# Shaping a minibinder against a GNAT family acetyltransferase

The surface this binder covers spans helices, strands and loops of a GNAT family acetyltransferase from Lactobacillaceae, mixing aromatic side chains with charges of both signs. The binder is a small helical protein of 73 residues.

Target sequence: MPEKPTFRLFDPRDAENVAAIVAKTMRTSNAVDYSSDYIEADLARLTAAYFLEKAQATHFYVMELADQIIGTGAIGPYWDVAGEASLFSIFILPEYQHQGFGLLLIDTLEQDDYFKQAHRIEIPASITGRPFYEAMGYQIKGNQSEPDAEQLYRLEKFHTPET

Starting binder: SPEETARRAERLMDEFLAAHAETWASVEASGDLRARNKFLRRLAAHLRRRGFDREQLTPEGKALLRDIFGGRN

All structures and changes in binding described here are computed, and none has been checked by measurement. Each round makes swaps in the parent, the best binder so far, and is compared with it.

## Round 1: R to H at position 54, D to K at position 67

What follows from changing these two charged residues?

Prediction: The pair is expected to diminish binding greatly. In the parent, loop residue R54 forms salt bridges with target D148 and E150, and D67 in helix 3 pairs with target R45. The variant has no reliable pose. Histidine is mostly neutral and lysine would face a like charge, so either could be responsible.

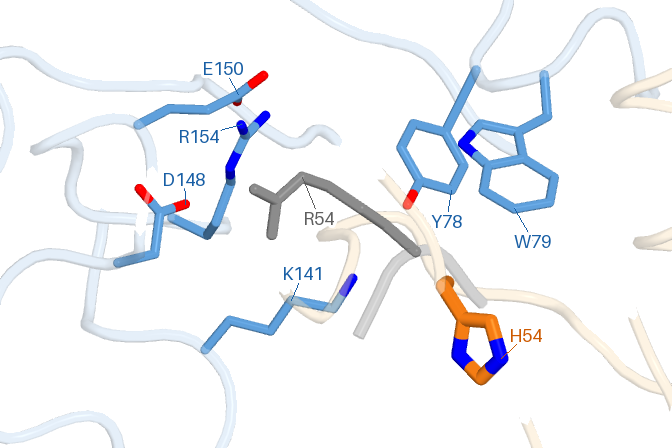
R to H at position 54, overlaid on the parent's pose near target D148, E150 and R154, with the old side chain gray, the new orange and target residues blue. Throughout, dashed lines are the polar contacts of just the one model drawn; the description keeps to bonds found in a majority of the models.

## Round 2: E to Q at position 10, R to A at position 34

How does the binder fare with these side chains uncharged?

Prediction: It outperforms in silico and becomes the parent. Position 10, in helix 1, has no lasting target contact either way. R34 in helix 2 lies against target E53 and hydrogen-bonds to Q56, whereas alanine only grazes them. Those contacts appear dispensable, but losing them does not explain the gain.

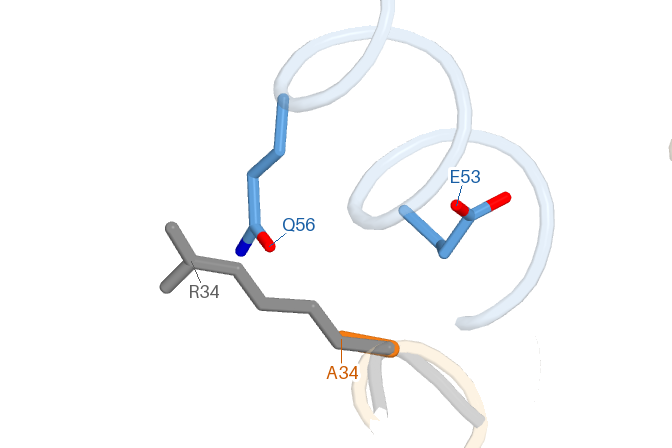
R to A at position 34, beside target E53 and Q56.

## Round 3: R to Y at position 41, D to E at position 53

What do an aromatic ring and a longer acid bring?

Prediction: The variant is predicted to bind far more weakly. R41 in helix 2 forms a salt bridge with target E53, which tyrosine cannot replace. Loop residue D53 hydrogen-bonds to target Y78 and pairs with K141. Glutamate loses both despite keeping the charge, so reach may matter here.

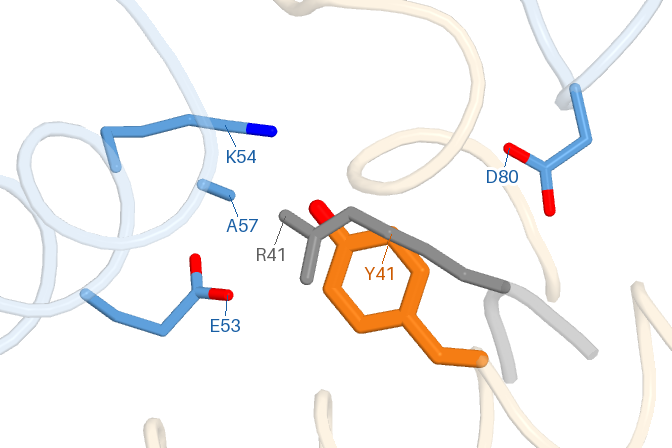
R to Y at position 41, near target E53, A57 and D80.

## Round 4: R to S at position 54, N to Y at position 73

How does shrinking one loop residue and enlarging another turn out?

Prediction: These swaps are predicted to be highly damaging. Serine touches target W79 but gives up arginine's salt bridges. The binder's terminal N73 hydrogen-bonds to the target backbone at S89, I90 and P124, while tyrosine lies instead against target M26, D42, L46 and F91. Its bulk may not suit a site built around a small amide.

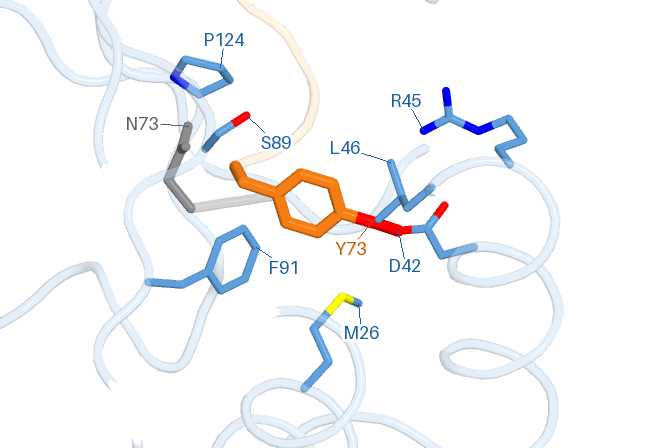
N to Y at position 73, with target M26, S89, F91 and P124.

## Round 5: L to N at position 33, F to Y at position 69

What is the effect of added polarity at these positions?

Prediction: The design underperforms badly in silico. L33 in helix 2 rests on target Y50 and E53, and asparagine loses that packing, a plausible cost. Position 69, in helix 3, contacts target W79 with either ring.

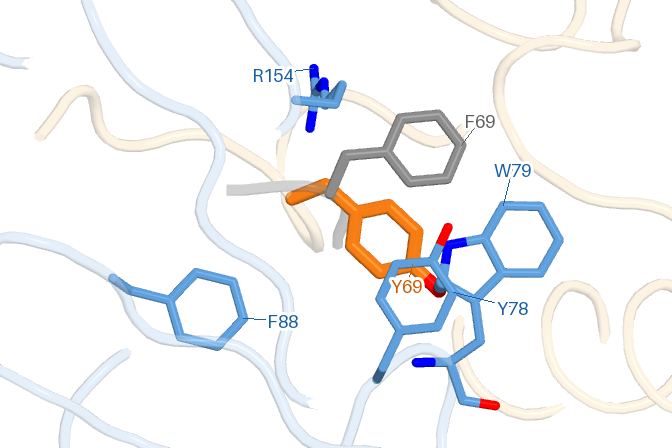
F to Y at position 69, near target W79, F88 and R154.

## Round 6: F to L at position 52, R to L at position 66

What happens when both become leucine?

Prediction: The pair is predicted to be tolerated, with little change, and the parent stays. Loop position 52 only brushes target W79 in either form. In helix 3, L66 still lies against target R45 but lacks arginine's salt bridges to D42 and E150. Relief from repulsion by target R45 may offset that loss.

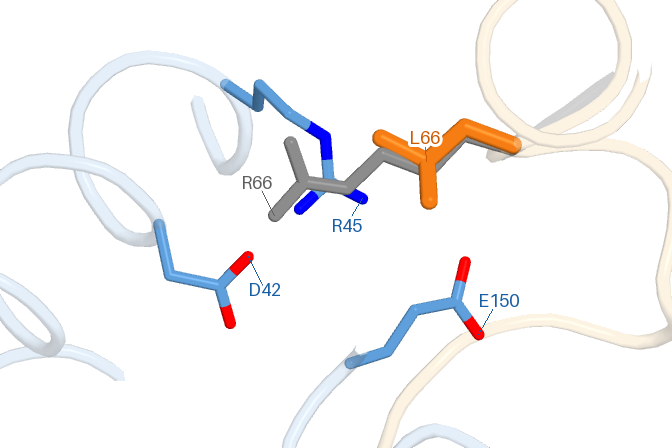
R to L at position 66, with target D42, R45 and E150.

## Round 7: R to P at position 66, F to V at position 69

How does helix 3 respond to proline and valine?

Prediction: Modelled binding is much weaker. P66 keeps none of arginine's contacts, and V69 loses phenylalanine's packing against target W79. Since losing the charge at 66 is tolerated in round 6, helix distortion or valine's short reach is a likelier cause.

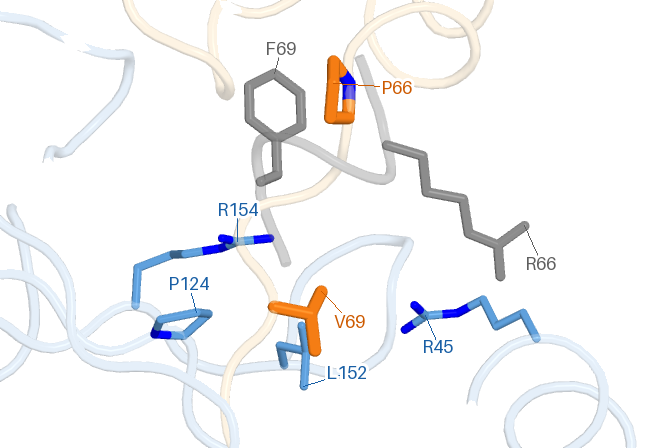
R to P at position 66 and F to V at position 69, with the parent overlaid on the new pose near target R45, P124 and R154.

## Round 8: F to L at position 69, R to F at position 72

What comes of removing one ring and introducing another?

Prediction: Together the swaps are predicted to boost binding, and this variant becomes the parent. L69 stays against target W79 and adds a backbone hydrogen bond to R154. In the terminal loop, F72 gives up arginine's salt bridge with target D42 and settles among M26, N30, Y34, Y38, F91 and S126. That aromatic-rich pocket plausibly suits a nonpolar side chain, though neither swap can be credited alone.

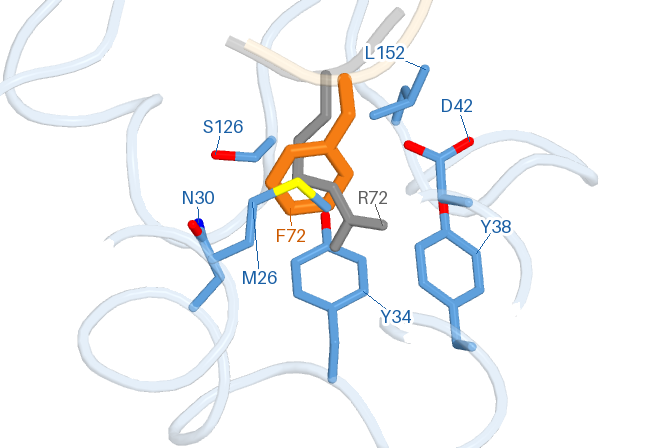
R to F at position 72, among target M26, Y34, Y38 and D42.

## Round 9: D to L at position 53, L to V at position 69

How do these two aliphatic replacements perform?

Prediction: The expected result is far weaker binding. L53 cannot reproduce aspartate's bonds to target Y78 and K141, and V69 again loses contact with target W79. Binder A45 also loses its backbone hydrogen bond to that tryptophan, suggesting a wider disturbance.

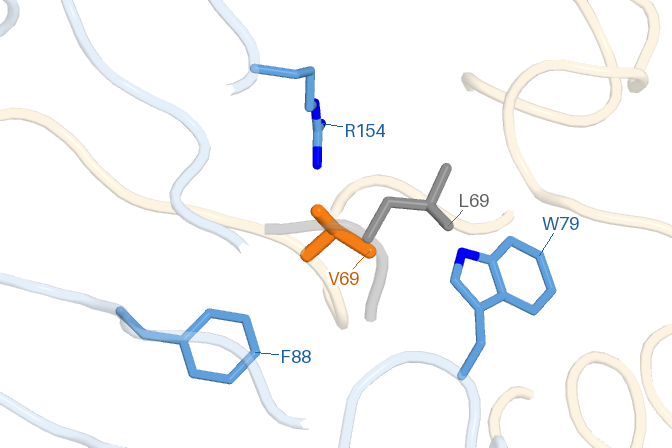
L to V at position 69, near target W79, F88 and R154.

## Round 10: R to Y at position 54, N to F at position 73

What do aromatic rings do at these loop positions?

Prediction: They are predicted to diminish binding sharply. Y54 touches target W79 and R154 and hydrogen-bonds to E150, but forms no salt bridges. F73 only skims the target backbone that asparagine bonds to. The new packing seems a poor trade for those polar contacts.

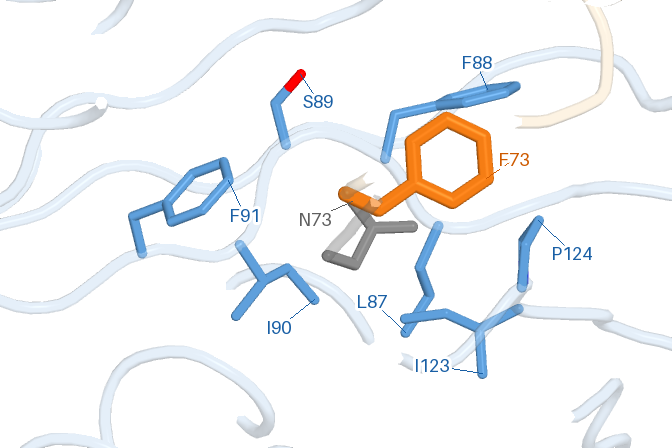
N to F at position 73, beside target S89, I90, F91 and P124.

## Round 11: R to E at position 48, D to Y at position 67

What follows from reversing one charge and removing another?

Prediction: This variant falls far behind in silico. The parent's R48, in helix 2, lies along target Y78, W79 and V81 and pairs with E84, which would probably repel glutamate. Tyrosine at 67 cannot keep the salt bridge to target R45. With no dependable pose, both explanations remain inferences.

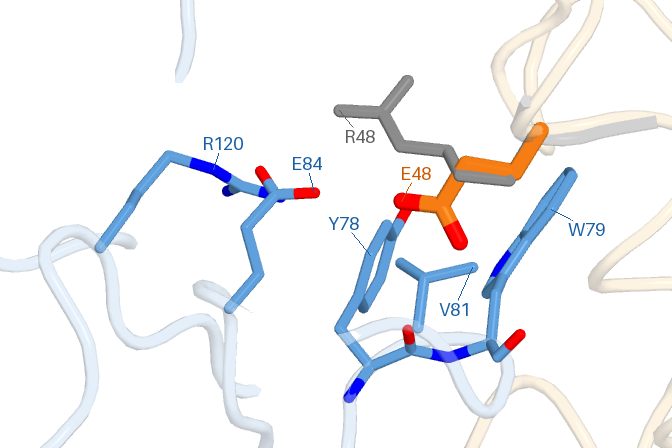
R to E at position 48, overlaid on the parent's pose near target Y78, W79 and E84.

## Round 12: R to N at position 41, F to I at position 52

How does the binder do with smaller side chains here?

Prediction: It is predicted to bind much more weakly. N41 loses the salt bridge to target E53 and scarcely reaches D80. I52, like phenylalanine, has only a glancing contact with target W79, so suspicion falls mainly on position 41.

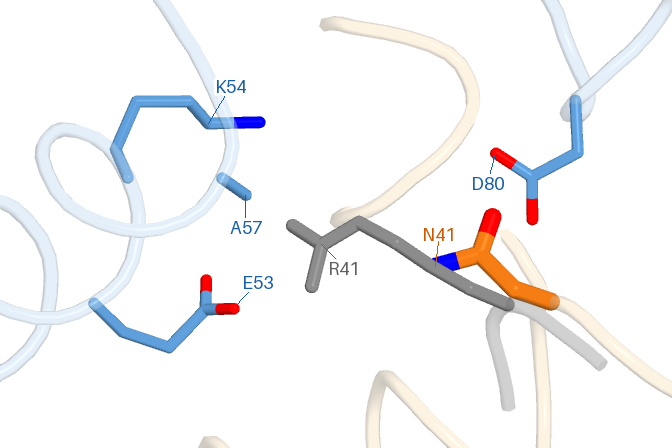
R to N at position 41, with target E53 and D80.

## Round 13: F to R at position 72, N to F at position 73

What if the terminal phenylalanine moves along by one residue?

Prediction: The variant underperforms in silico. R72 regains the salt bridge with target D42, while F73 takes over phenylalanine's former contacts with target M26, N30, F91 and S126. The pocket remains occupied, but asparagine's hydrogen bonds are gone, which may account for the decline.

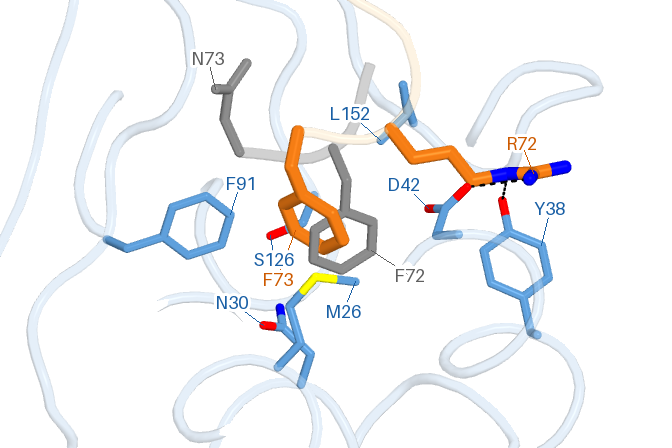
F to R at position 72 and N to F at position 73, near target M26, Y38, D42 and F91.

## Round 14: R to I at position 41, R to Y at position 66

What results from replacing both arginines with neutral residues?

Prediction: The combination is predicted to be severely damaging. No trustworthy pose emerges. Isoleucine cannot supply R41's salt bridge to target E53, matching the other losses at this position. Tyrosine replaces an arginine lying against target R45, and its share is unknown.

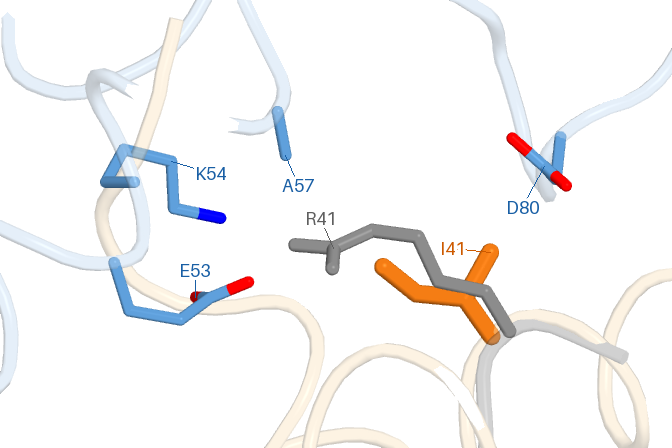
R to I at position 41, overlaid on the parent's pose near target E53 and D80.

## Round 15: L to D at position 69, F to R at position 72

How do charges compare with these nonpolar residues?

Prediction: Computed binding is about the same, and the parent is kept. D69 replaces packing against target W79 with a hydrogen bond to it. R72 leaves target M26 and N30 but pairs with D42 and bonds to the backbone of E150. Polar contacts apparently can stand in for packing here.

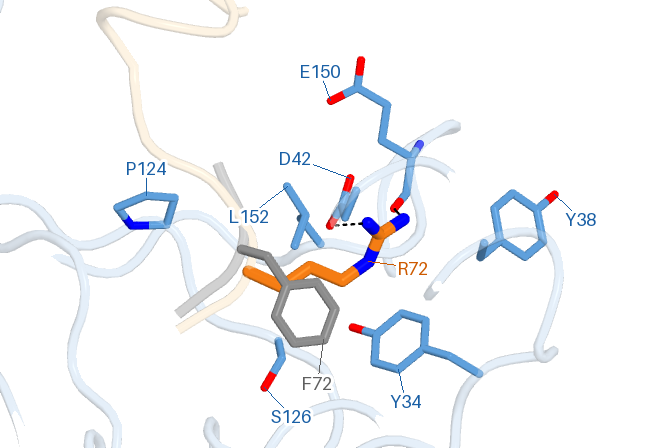
F to R at position 72, with target Y34, D42, E150 and L152.

## Round 16: L to D at position 69, G to S at position 71

What does the same aspartate do alongside a new serine?

Prediction: The swaps are predicted to be tolerated without a gain, so neither is carried forward. D69 again hydrogen-bonds to target W79 and keeps leucine's backbone bond to R154. In the terminal loop, S71 brushes more target residues than glycine, including D42 and Y50, but engages none firmly.

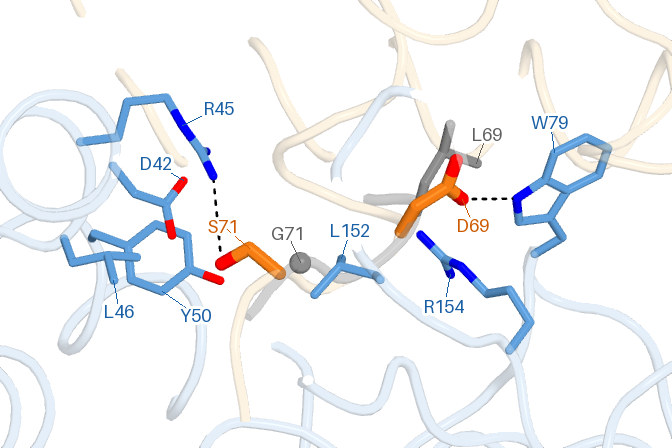
L to D at position 69 and G to S at position 71, near target D42, Y50, W79 and R154.

## Round 17: I to V at position 68, F to M at position 72

What comes of exchanging these residues for other nonpolar ones?

Prediction: The variant is predicted to bind more tightly and becomes the parent. Position 68, in helix 3, makes only faint target contact before and after. M72 keeps phenylalanine's contacts with target M26, N30, Y34, Y38 and S126, though not F91. Its flexibility may ease the fit, and binder E55 gains a salt bridge to target R154, but the cause is not isolated.

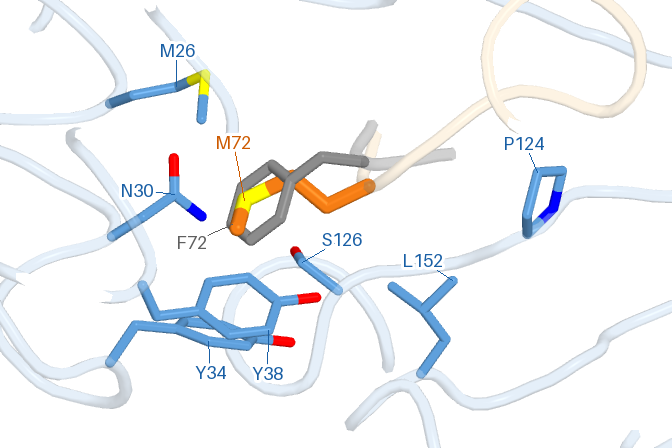
F to M at position 72, among target M26, N30, Y34 and Y38.

## The resulting binder

The best design comes from round 17 and far outperforms the starting binder in silico, with a confidently modelled interface. It differs from the start by Q10, A34, V68, L69 and M72.

Final binder: SPEETARRAQRLMDEFLAAHAETWASVEASGDLAARNKFLRRLAAHLRRRGFDREQLTPEGKALLRDVLGGMN

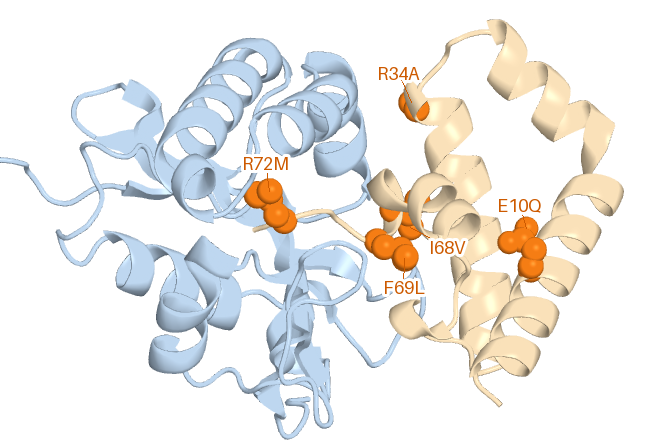
The final complex, with the target pale blue, the binder pale orange and side chains that differ from the start as orange spheres.

## What this target wants from a binder

The predictions favor keeping the binder's charged anchors: R41 for target E53, R48 for E84, D53 for Y78 and K141, R54 for E150, and D67 for R45. They also favor N73, whose small amide suits the target backbone around S89 and P124, and a nonpolar L33 against target Y50. Every variant altering one of these fares worse in silico, although always alongside a second swap.

Target W79 is a hub, surrounded by binder A44, A45, L47, R48, L57 and L69. At position 69 the predictions favor leucine and tolerate aspartate, both of which reach it. At position 72 they favor methionine or phenylalanine in the pocket lined by target M26, Y34 and Y38, with arginine workable alongside D69. Arginine appears dispensable at positions 34 and 66.

The changes to avoid, judging by the computed outcomes of these pairs, are neutralizing or reversing the anchors, lengthening D53, and placing an aromatic ring at 73, valine or tyrosine at 69, or proline at 66.